# Mutating a minibinder against a Phl p 1-like pollen allergen

The target is a Phl p 1-like pollen allergen from Triticum.

Target sequence: MYPASTKVNFHVEKGSNPNYLALVIKLLQGDDDMVAVDIKQKGKDKWIEFKESWGAVWRIDIPDKIIGPFTVRYTTEGGTKTVAEDVIPKGWKLDTSYETK

Starting binder: DDFENEYSEKDIKLFMDLVKIYEKNKGKKMKFDDLIKLVLKNNKASEEEKRFFSNIAFYIYSQGKRKAKKEGDEKKALDYAIKDLKKLIKKLLQ

Modelled complex:
Amino acid sequence: MYPASTKVNFHVEKGSNPNYLALVIKLLQGDDDMVAVDIKQKGKDKWIEFKESWGAVWRIDIPDKIIGPFTVRYTTEGGTKTVAEDVIPKGWKLDTSYETK
Amino acid sequence: DDFENEYSEKDIKLFMDLVKIYEKNKGKKMKFDDLIKLVLKNNKASEEEKRFFSNIAFYIYSQGKRKAKKEGDEKKALDYAIKDLKKLIKKLLQ
């Protein structure tokens, strides 16, 4: 279990919708790069893999309308693995940031 | 609807350039990401404008991939995406 004091900012980008999530993800401590990001809808067991694309934006197509809360997990290039439970709430909004505690 | 987008004239210009670059490079088997990079290289845009354009373009491409997979013709994903992009542009200009 990684320290709870590590803060990560998840910004939900304009252009996102219930079938498509675009996130900018920033580690607030250190400059390690992310190599993997996955999302899980509360109440489902399946992790869905994000794809990183232009602008360092992590993008995922969600075939069913899934409105949250979402748990996000990530792996850094340095090998750190973190799970941010329910970090993106039910009723999430565009152009809004959500942070770990 | 909370998820409806508003598009500027600059957004429309970027979308139109994406179609133009696709048409110019149709025979070259370019990846979608490469087309996006060319559009952004050829146009002066703020970081916010670049990100919004890219967010919309990749969404349209993801929908094109879904259509292509459902029809058993995954190589047509880009063609479906560009077709939908042209429809969007036409709607925004009229």

The complexes described here are computer models, and every binding outcome is predicted from them rather than measured.

## Helices 2 and 3 around target W54

The first mutant combines K37E and L40A in binder helix 2 with F58Y in helix 3. K37 grazes target W54, L40 rests against it, and F58 contacts target S53, W54 and R59. Predicted binding is reduced, so the starting binder remains the working design. A40 no longer reaches the tryptophan, and Y58 shifts toward target Y20 while keeping R59. Poorer coverage of W54 may be the cost, though no mutation is tested alone here.

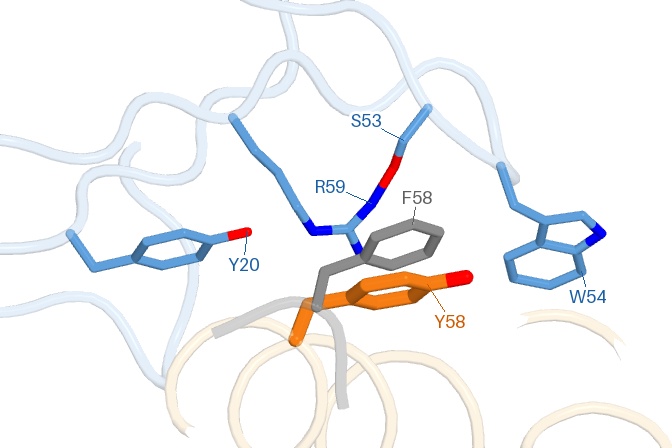
F58Y with target Y20, S53, W54 and R59, showing the old side chain in gray, the new one in orange and target residues in blue. Each close-up shows one of several predicted models, with close polar atoms joined by dashes; some don't hold up in repeat predictions, and the text doesn't count them.

E47I replaces a helix 3 glutamate that only brushes target W54. The modelled interface improves, and this mutant becomes the working design. I47 lies against the tryptophan, whose broad ring probably suits a hydrocarbon better than a carboxylate. Binder R51 also trades its salt bridge with target E13 for contact with target V24 and a hydrogen bond to the G55 backbone.

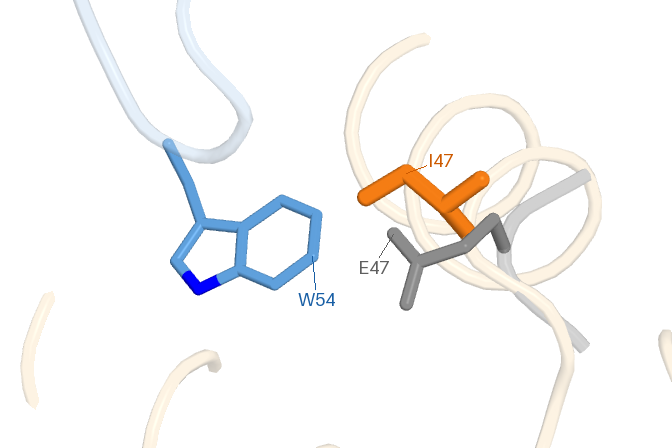
E47I beside target W54.

F58Y is next tried alone, where the phenylalanine now touches target S53 and R59. Predicted binding is essentially unchanged, and F58 stays. The tyrosine adds contact with target W54, but binder R51 loses its backbone hydrogen bond, so the effects may cancel.

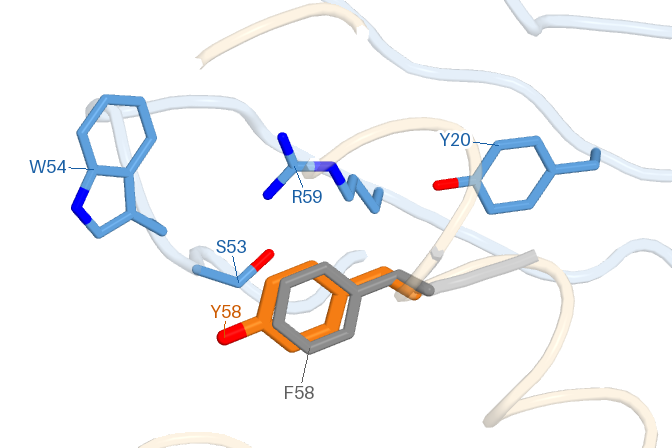
F58Y with target Y20, S53, W54 and R59.

S54W enlarges a helix 3 serine that skims target W54 and R59. Predicted affinity decreases sharply. The new ring meets target W54, but binder L40 and I47 both lose their hold on it. A bulky residue here seems to crowd out its neighbours.

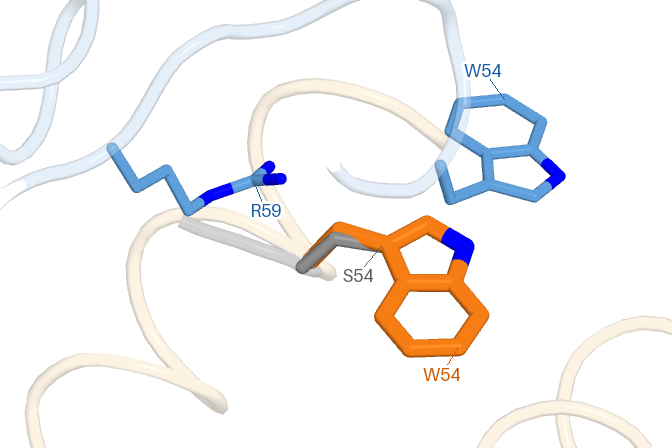
S54W near target W54 and R59.

## Positions facing target E13, K14 and W54

N55D changes a helix 3 asparagine that hydrogen-bonds to target E13, R59 and the K14 backbone. The predicted effect is strongly negative. Aspartate forms a salt bridge with target R59, but sits close to the like charge of E13. An amide can both donate and accept hydrogen bonds, which likely suits a position between opposite charges better than a carboxylate does.

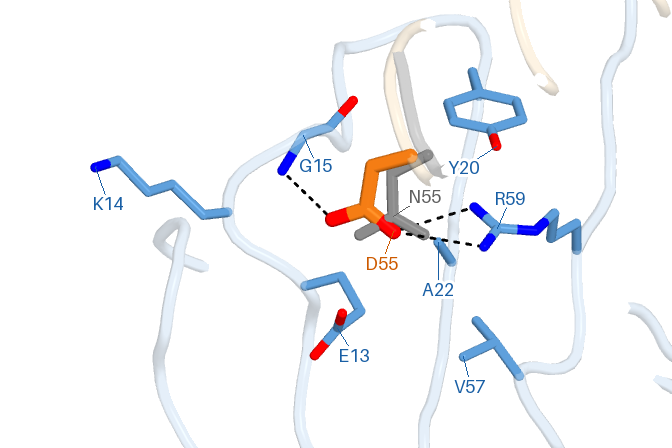
N55D among target E13, K14, G15, Y20 and R59.

K37L swaps the helix 2 lysine at the fringe of target W54 for leucine. The predicted effect is about neutral, and K37 is retained. Leucine does settle against the ring, but extra contact at this edge apparently adds little.

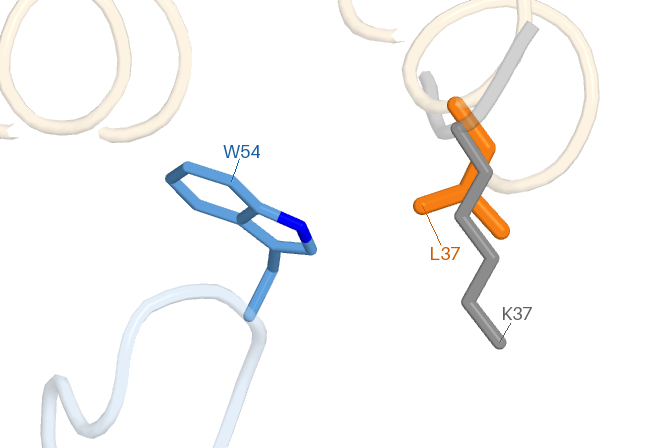
K37L beside target W54.

F52I alters the helix 3 phenylalanine that leans on target K14. The modelled interface deteriorates badly. Isoleucine still touches K14, but binder R51 leaves target V24 and G55, and binder E48 comes near the like-charged target D95. The branched side chain may fit differently enough from a flat ring to shift the helix.

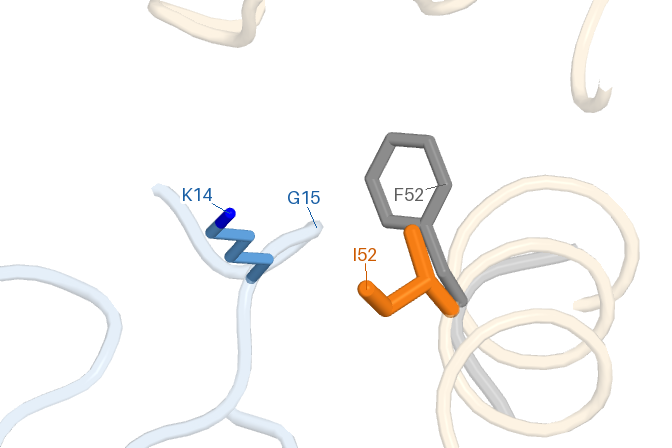
F52I with target K14 and G15.

R51K replaces the helix 3 arginine that touches target V24 and V57 and hydrogen-bonds to the G55 backbone. This is expected to hurt binding. Lysine gives up those interactions for a salt bridge with target E13, suggesting that arginine's reach and flat guanidinium group matter beyond its charge.

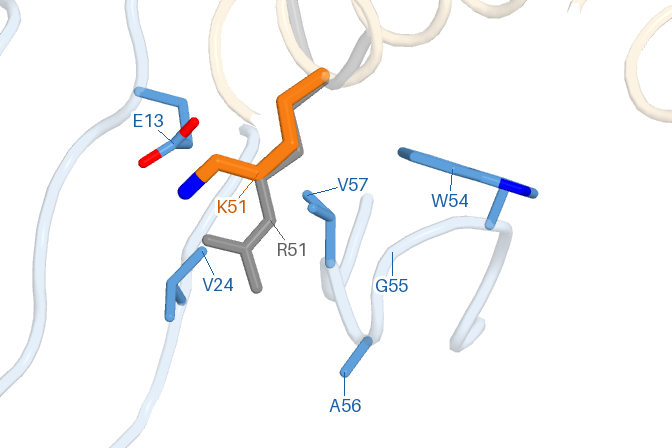
R51K with target E13, V24, G55 and V57.

The next mutant combines R51A, F52D and Y59F in helix 3. R51 contacts target V24, G55 and V57, F52 meets target K14, and Y59 lies against target N17 and Y20. Predicted binding is greatly reduced. The model cannot place the binder reliably, so there are no new contacts to interpret, although shortening both R51 and F52 plausibly removes too much contact surface.

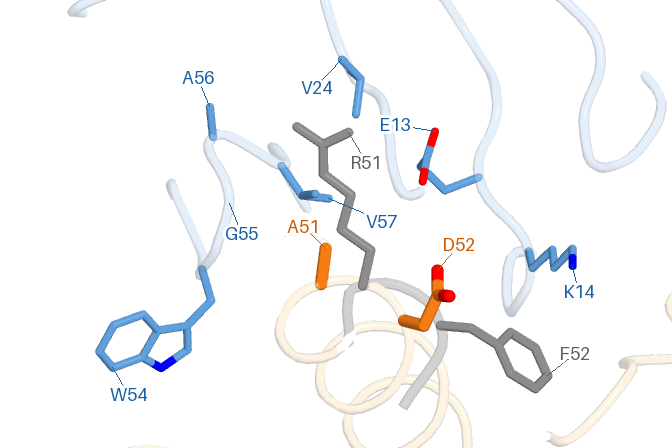
R51A and F52D with target E13, K14, V24, G55 and V57.

## The N-terminal loop and helix 3

D1Y, Y59M and R66H are made together. D1, in the binder's opening loop, has no lasting target contact, Y59 touches target N17 and Y20, and R66 in helix 3 forms a salt bridge with target D61. Predicted affinity decreases. Y1 reaches target I67, G91 and W92, but M59 exchanges N17 for G15, H66 loses the salt bridge, and binder I47 leaves target W54. These losses may outweigh the new patch, though the mutations cannot be judged separately.

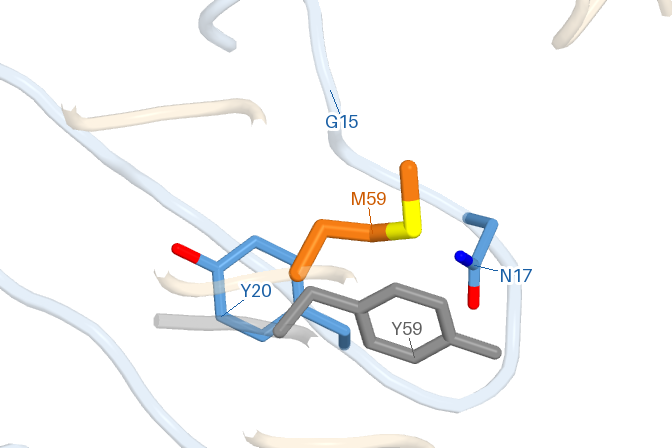
Y59M with target G15, N17 and Y20.

S54A removes the hydroxyl from the serine that lightly contacts target W54 and R59. Predicted binding is improved, and the mutation joins E47I in the working design. Alanine makes the same light contacts, while binder F58 gains target Y20. The contacts explain little, but alanine favors helices and spares a hydroxyl from burial. Together with S54W, this suggests that the position needs to stay small.

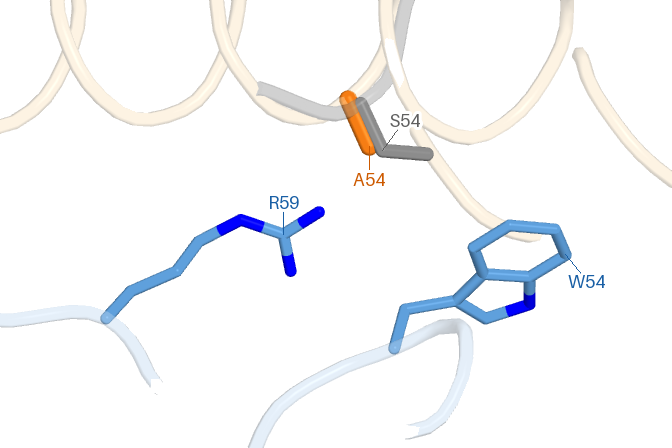
S54A near target W54 and R59.

K50R, N55Q and I56L are conservative swaps in helix 3. K50 lies along target W54, N55 hydrogen-bonds to target E13, K14 and R59, and I56 grazes target G15. The predicted effect is severely negative. No dependable binding arrangement emerges. Glutamine's extra length could disrupt the hydrogen bonds, but the other mutations may contribute too.

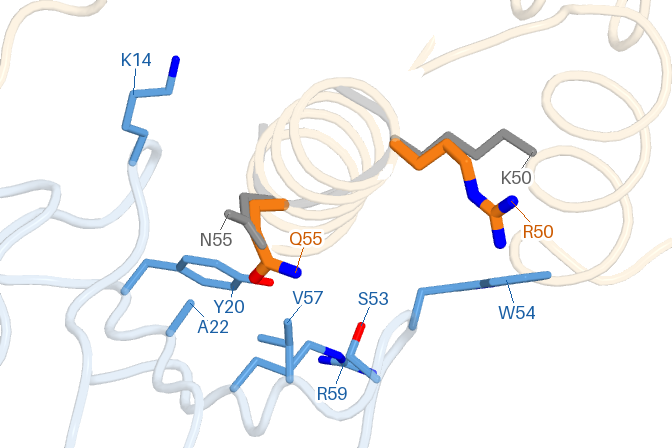
N55Q and K50R with target K14, Y20, S53, W54 and R59.

Another mutant brings together N5H, F58Y and Y80F. N5, in the opening loop, hydrogen-bonds to the target G15 backbone, F58 now touches target Y20 and R59, and Y80 in helix 4 makes no sustained target contact. Predicted affinity increases, and all three enter the working design. H5 rests on G15, Y58 spans target Y20, S53, W54 and R59, and F80 stays clear of the target. Binder D2 gains target N17 and binder I36 gains W54, while binder F3 loses its contacts. Fuller coverage of W54 may help, but F58Y alone was neutral earlier, so the credit belongs to the combination.

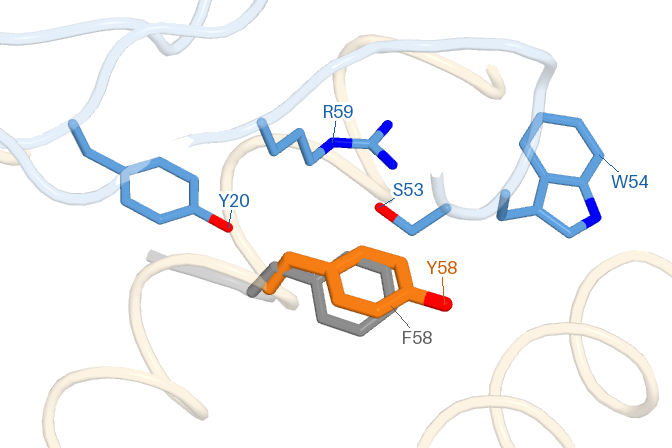
F58Y with target Y20, S53, W54 and R59.

## Helix 3 from target K14 to D61

F52W enlarges the ring that now contacts both target K14 and G15. The modelled interface deteriorates markedly. Tryptophan keeps only K14, and binder D2, H5 and R51 lose target N17, G15 and V24, respectively. The larger ring probably cannot sit as closely against this target loop.

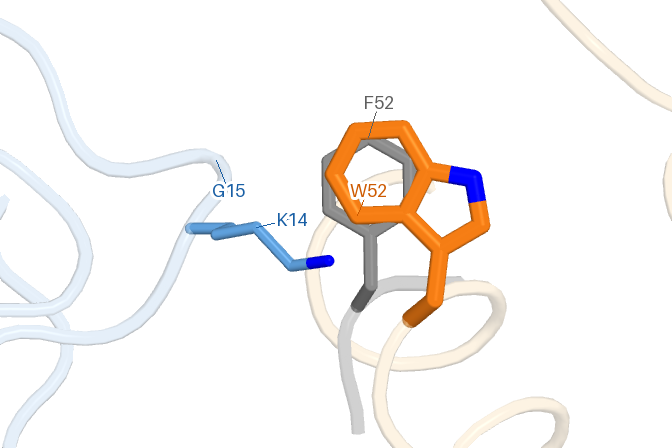
F52W with target K14 and G15.

L40F, K50H and S62G change two binder residues that flank target W54 and a helix 3 serine that hydrogen-bonds to target D61. The set is expected to hurt binding substantially. Neither F40 nor H50 holds on to the tryptophan, and G62 lacks the hydroxyl for the hydrogen bond. Glycine may also loosen the helix, so several causes are plausible.

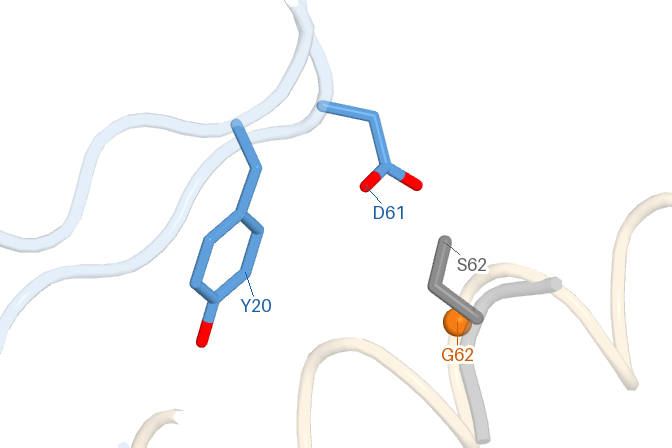
S62G near target Y20 and D61.

Y59A truncates the tyrosine lying against target N17 and Y20. Predicted affinity decreases steeply. Alanine retains only Y20, while binder H5 loses target G15 and binder I36 and I47 lose target W54. These distant losses suggest that the ring helps set the angle of the whole binder.

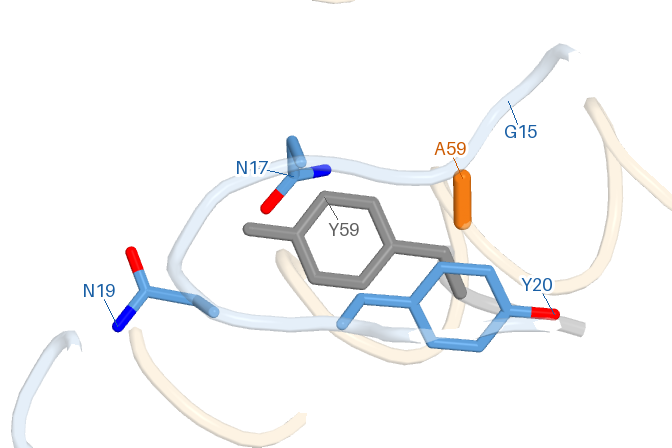
Y59A with target G15, N17, N19 and Y20.

F52M puts a flexible chain in place of the ring on target K14 and G15. Predicted binding is reduced. Methionine touches only K14, and binder F3's return to target N17, P18 and W92 does not compensate. Like isoleucine and tryptophan, it seems to match this surface less well than phenylalanine.

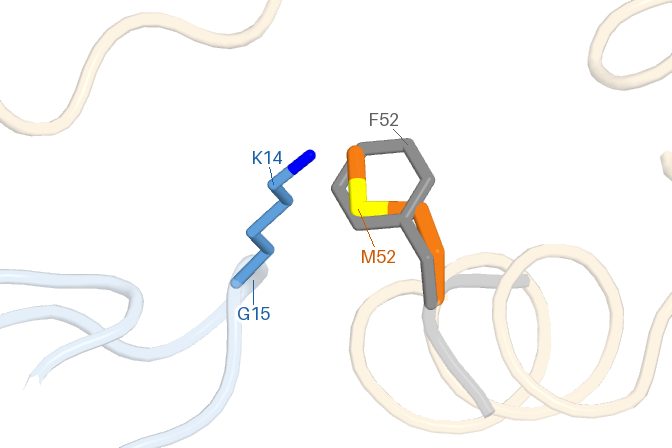
F52M with target K14 and G15.

## What the target asks of a binder

The best design carries N5H, E47I, S54A, F58Y and Y80F. Its predicted binding is greatly improved over the start, and its interface is modelled with confidence.

Final binder: DDFEHEYSEKDIKLFMDLVKIYEKNKGKKMKFDDLIKLVLKNNKASIEEKRFFANIAYYIYSQGKRKAKKEGDEKKALDFAIKDLKKLIKKLLQ

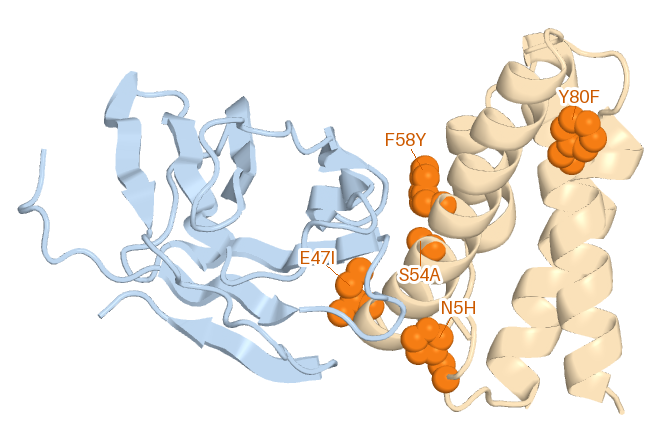
The final complex, with the target in pale blue, the binder in pale orange and side chains that differ from the start as orange spheres.

The predictions favor surrounding target W54 with nonpolar surface, supplied by binder I36, L40, I47, the stem of K50 and an aromatic ring at 58, with a small alanine at 54 leaving room.

Along binder helix 3, they favor arginine at 51 for target V24, G55 and V57, phenylalanine at 52 for target K14 and G15, and asparagine at 55 between target E13 and R59. Position 59 appears to need a large side chain such as tyrosine against target N17 and Y20. Binder S62 and R66 provide polar partners for target D61, although neither was changed alone.

The models argue against bulk at binder position 54, negative charge at 55, truncation at 59 and even similar-looking replacements at 51 and 52. A new salt bridge or hydrophobic contact is unlikely to help predicted binding if it displaces these interactions.